The target was a bacterial SCP2 domain-containing protein, with this sequence: MKFSLLLFLIGAKLRLTGLASGEFRKLLRRERFILVIGTADGSRARTFRVGNGWARSRRGADPRADTELVWCDPETAACIMLSKNELDVYSAIGSSKLRILGNFKYAMWFMRLAG

The starting binder was an antibody Fv: VH: QVQLVQSGAEVKKPGSSVKVSCKASGGTFSDAIVSWVRQAPGQGLEWMGWILPEDGDTNYAQKFQGRVIITADESSNTAYMELNSLKSEDTAVYYCAKIDPFFYDPETGTFPLIPDIWGQGTMVTVSS VL: DIVLTQTPLSLPVSLGDQASISCRSSQSVVKGFISNFLHWYLQKPGQSPKLLIYKNSYRASGVPDRFSGSGSGTDFTLKISRVEAEDLGVYFCSQFDSDDRFTFGAGTKLELK

The site centered on a helix near the target's N-terminus, where Leu5, Phe8, Leu9 and Leu16 offered hydrophobic surface. Around them lay the target's basic residues Lys2, Lys13, Arg15, Arg46 and Arg59. Numbering runs sequentially along each chain, without an antibody scheme. Every structure and change in binding here was computed, and none was measured.

We begin with light Phe96Leu, whose predicted effect on binding was unfavorable. This CDR-L3 ring had grazed target Leu5, whereas leucine made no lasting contact, and heavy Leu52 also lost target Ser4 and Leu5. The ring may have helped support its neighbors.

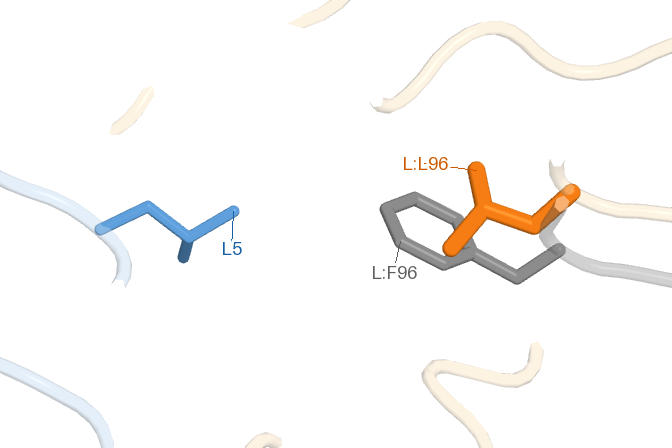
Light Phe96Leu beside target Leu5, with the old side chain gray, the new one orange and the target blue. In every panel, a dashed line is a polar contact in that particular model; the text goes by what most predictions agree on, which may be fewer bonds.

With light Gly32Asp, predicted binding moved in neither direction. The CDR-L1 glycine had brushed target Leu82 and Lys84. Aspartate rested against that lysine without forming a salt bridge, and the starting design stayed.

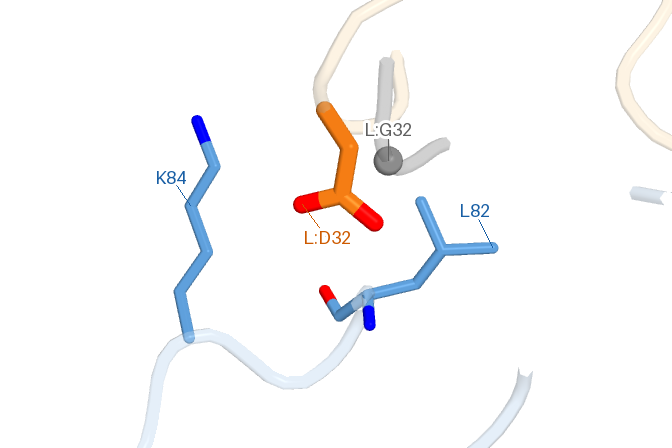
Light Gly32Asp with target Leu82 and Lys84.

Round three set heavy Ala32Thr + heavy Trp50Arg + light Asp100Lys against the best design so far, and the variant was at a large predicted disadvantage. It could not be placed reliably on the target. Previously, heavy Ala32 had grazed target Phe8, heavy Trp50 had covered target Leu5, and light Asp100 had hydrogen-bonded to the backbone of target Lys2. Two new positive charges probably suited this basic site poorly, although no substitution was tested alone.

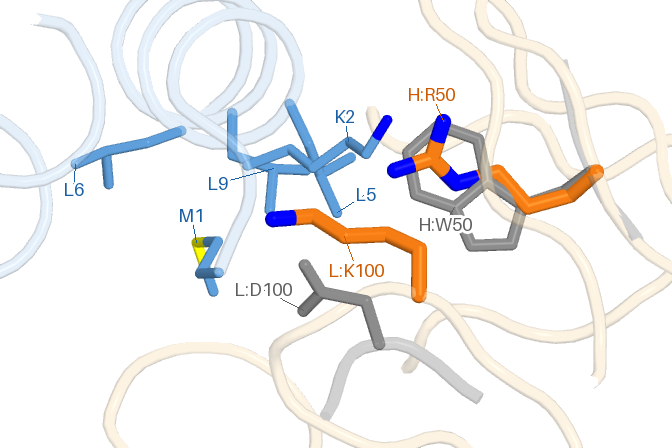
Light Asp100Lys + heavy Trp50Arg, laid onto the earlier pose, with target Met1, Lys2, Leu5, Leu6 and Leu9.

Introducing heavy Pro106Tyr was predicted to raise binding greatly, and it was carried forward. The CDR-H3 proline had made no stable contact, while tyrosine just reached target Leu16 and Ala20. Heavy Phe102 also gained target Ala12 and Arg15, and heavy Tyr104 gained target Leu16. So light a touch from the new ring suggests that much of the benefit came from the loop settling along the helix.

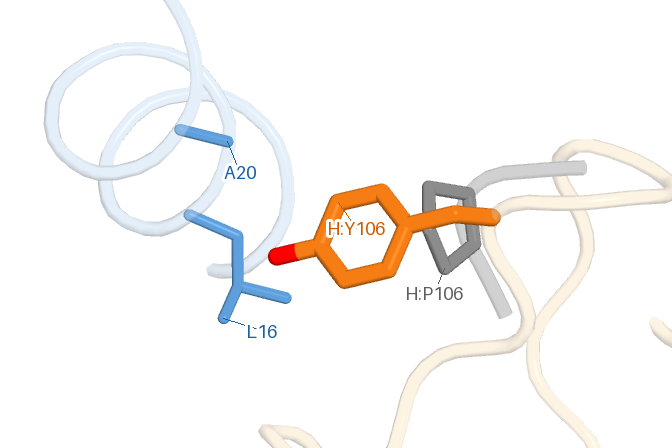
Heavy Pro106Tyr with target Leu16 and Ala20.

Heavy Pro101Asn made the modelled antibody bind worse. Proline had sat against target Phe8, but asparagine found no consistent partner, and the contacts just gained by heavy Phe102 and Tyr104 disappeared. A polar amide seemed a poor match for this hydrophobic spot.

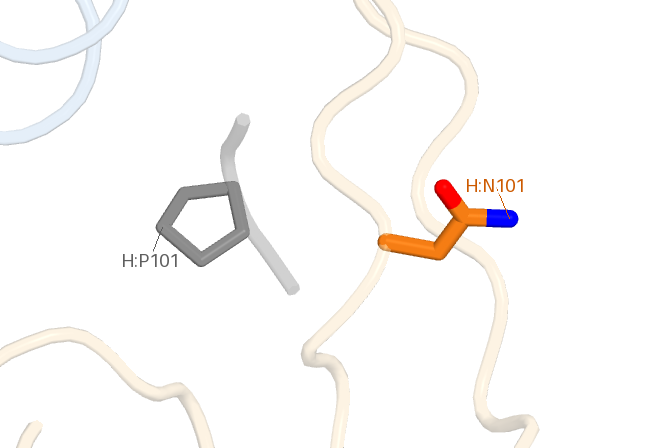
Heavy Pro101Asn, with the old binder laid onto the new pose and no target residue close enough to draw.

For heavy Pro101Val + heavy Gly109Asp, the predicted effect was favorable, and both were kept. Valine held on to target Phe8 and added Leu9. Where glycine had made no regular contact, aspartate formed salt bridges with target Lys13 and Lys84. Heavy Tyr106 also gained hydrogen bonds to target Thr17. Both substitutions made chemical sense, but their contributions could not be separated.

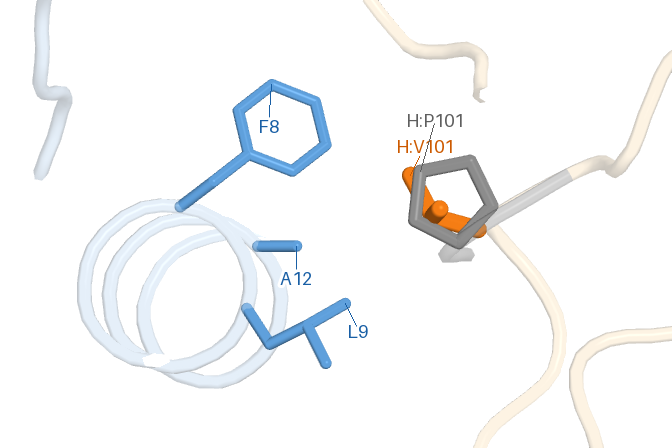
Heavy Pro101Val with target Phe8, Leu9 and Ala12.

With heavy Glu54Trp, predicted binding went downward. The CDR-H2 glutamate had formed a salt bridge with target Arg46 and hydrogen bonds with the backbone of target Arg59. Tryptophan replaced none of these, and heavy Asp57 lost its bridge to target Lys2. Bulk was apparently no substitute for charge here.

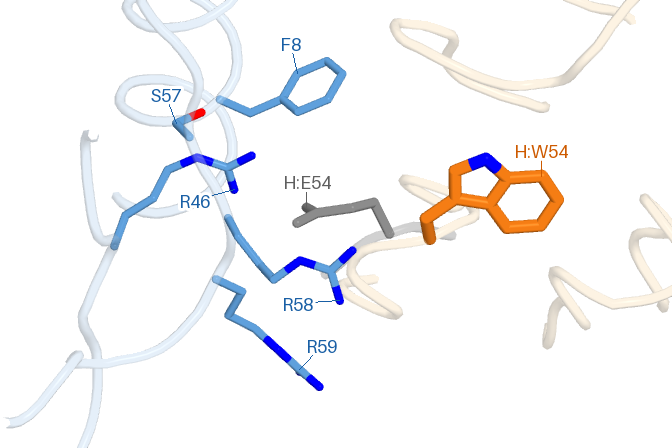
Heavy Glu54Trp with target Phe8, Arg46, Ser57, Arg58 and Arg59.

When heavy Asp109Leu + light Ile34Ser met the best design so far, the predicted advantage lay heavily with the existing design. Leucine gave up both lysine salt bridges, leaving a backbone hydrogen bond to target Lys84. In CDR-L1, serine lost isoleucine's contact with target Met1. Either loss could have mattered.

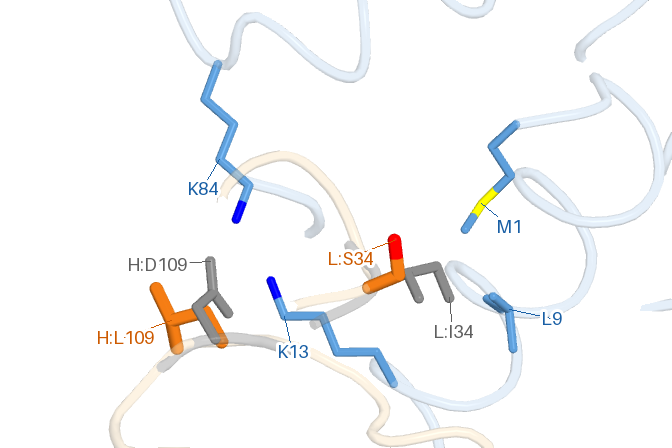
Heavy Asp109Leu + light Ile34Ser with target Met1, Leu9, Lys13 and Lys84.

Introducing heavy Asp109Phe + heavy Leu113Gln was expected to lower binding sharply. Phenylalanine made no sustained contact, while glutamine skimmed target Leu9 much as leucine had. Removing the negative charge beside the two target lysines was the likelier cause, though it was not isolated.

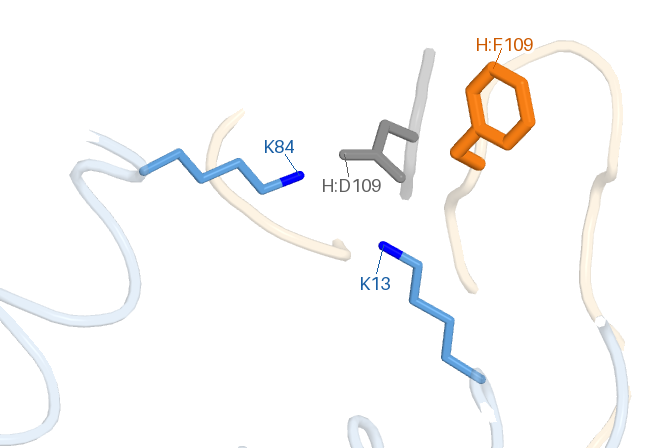
Heavy Asp109Phe with target Lys13 and Lys84.

Heavy Ala32Ser left the modelled antibody binding about the same, and it was not kept in this round. Both small CDR-H1 side chains only grazed target Phe8. A new salt bridge between heavy Asp57 and target Arg44 brought no evident gain.

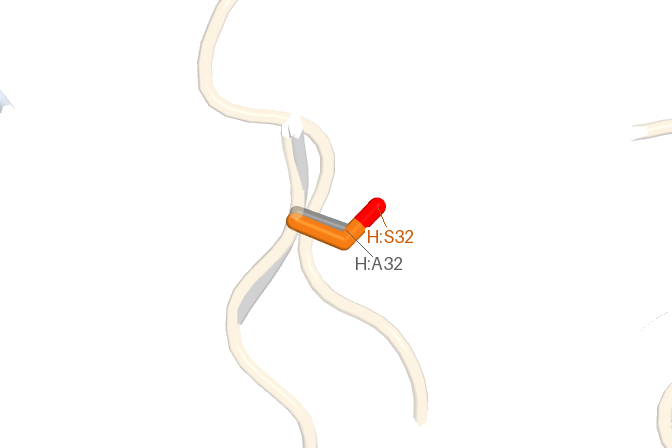
Heavy Ala32Ser, with no target residue close enough to draw.

Next came heavy Leu52Pro + heavy Phe102Ile + heavy Asp109Glu, and the predicted effect was unfavorable. Proline lost leucine's packing against target Phe8, and isoleucine only brushed target Leu16, where the ring had rested. Glutamate preserved the charge but formed neither lysine salt bridge, hinting that side-chain length mattered too. The cost could not be assigned to any one substitution.

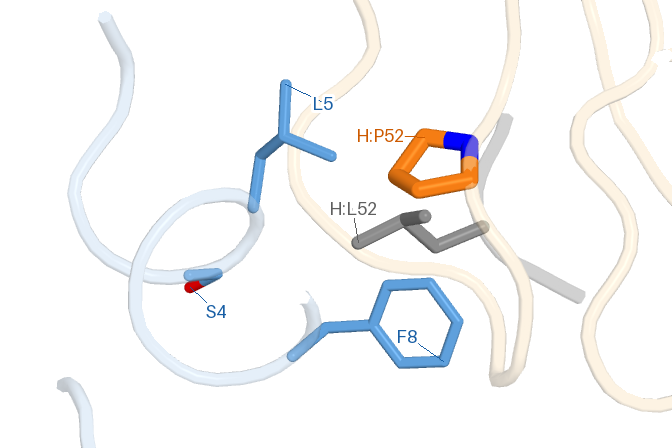
Heavy Leu52Pro with target Ser4, Leu5 and Phe8.

With heavy Tyr104Glu + light Ile34Leu + light Asp100Thr, predicted binding went steeply downward. Glutamate lost tyrosine's contact with target Lys13, despite its complementary charge. Leucine traded target Met1 for Leu6, Leu9 and Leu82. Threonine kept target Leu5 but lost Met1 and the hydrogen bond to the Lys2 backbone, and several heavy-chain contacts with that lysine also vanished. A looser hold on the target's N-terminus may have contributed.

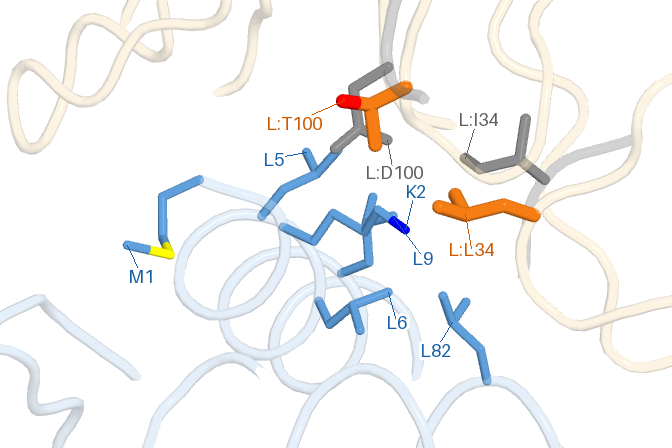
Light Ile34Leu + light Asp100Thr with target Met1, Lys2, Leu5, Leu6, Leu9 and Leu82.

Setting heavy Ala32Ser + light Ile34Val + light Asn56Val against the best design so far gave the predicted advantage to the variant, and all three were carried forward. Serine still grazed target Phe8, light Val34 retained target Met1, and light position 56, in CDR-L2, had no persistent contact before or after. Elsewhere, heavy Tyr104, heavy Leu113 and light Phe33 gained target Leu16, Leu9 and Leu82, respectively, while the hydrogen bonds to target Thr17 and the bridge to target Lys84 were lost. The substituted residues' own contacts did not explain the improvement.

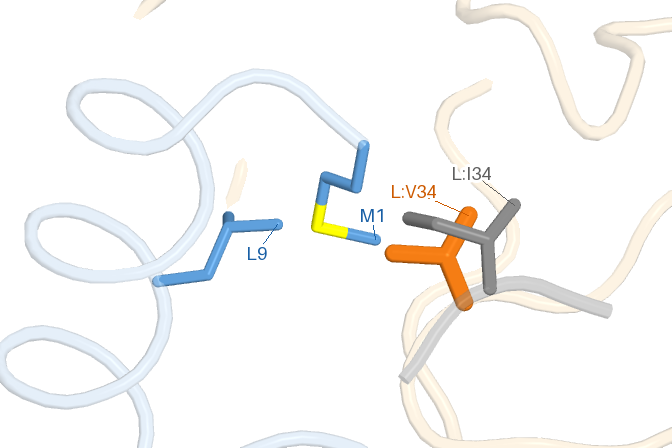
Light Ile34Val with target Met1 and Leu9.

Introducing heavy Asp55Tyr + heavy Phe102Ile + heavy Leu113Gln was predicted to lower binding greatly, and no trustworthy complex emerged. The aspartate had paired with target Arg46, the phenylalanine had covered target Ala12, Arg15 and Leu16, and the leucine had rested on target Leu9. Altering a salt bridge and two packing residues together was presumably too much.

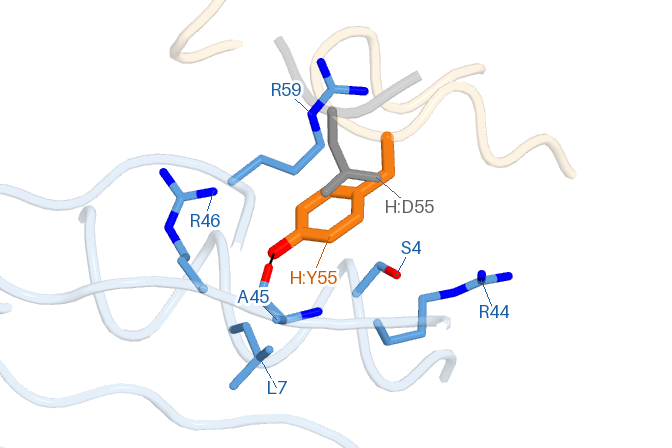
Heavy Asp55Tyr with target Ser4, Leu7, Arg44, Ala45, Arg46 and Arg59.

The best design overall came from round thirteen. It carried heavy Ala32Ser + Pro101Val + Pro106Tyr + Gly109Asp and light Ile34Val + Asn56Val, and was predicted to bind far better than the start, with a confidently modelled interface.

Its sequence was: VH: QVQLVQSGAEVKKPGSSVKVSCKASGGTFSDSIVSWVRQAPGQGLEWMGWILPEDGDTNYAQKFQGRVIITADESSNTAYMELNSLKSEDTAVYYCAKIDVFFYDYETDTFPLIPDIWGQGTMVTVSS VL: DIVLTQTPLSLPVSLGDQASISCRSSQSVVKGFVSNFLHWYLQKPGQSPKLLIYKVSYRASGVPDRFSGSGSGTDFTLKISRVEAEDLGVYFCSQFDSDDRFTFGAGTKLELK

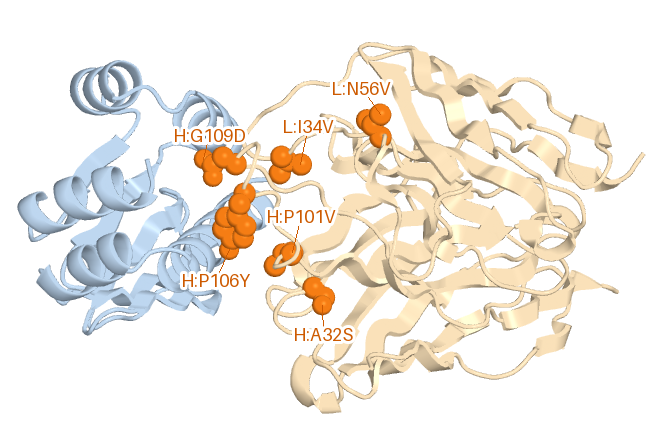
The final complex, with the target pale blue, the binder pale orange and side chains that differ from the start as orange spheres.

So what did this target want? The predictions favored nonpolar and aromatic side chains along its helix: heavy Trp50 and Leu52 near target Leu5, heavy Val101 on target Phe8 and Leu9, and heavy Phe102, Tyr104, Tyr106 and Phe111 spanning target Leu9 to Ala20. Tyrosine at heavy 106 was the one gain traced to a single substitution. The light chain contributed Phe33 on the helix, a branched residue at 34 against target Met1, and apparently a supporting ring at 96.

Around that core, the predictions favored acids: heavy Glu54 and Asp55 at target Arg46, heavy Asp57 and light Asp100 at target Lys2, heavy Asp31 at target Arg15, and heavy Asp109 at target Lys13. They argued against trading heavy Glu54 for bulk or putting a polar amide at heavy 101. Less certainly, because these substitutions came in combinations, they also discouraged adding positive charge, replacing heavy Asp109 and shrinking the CDR-H3 aromatics.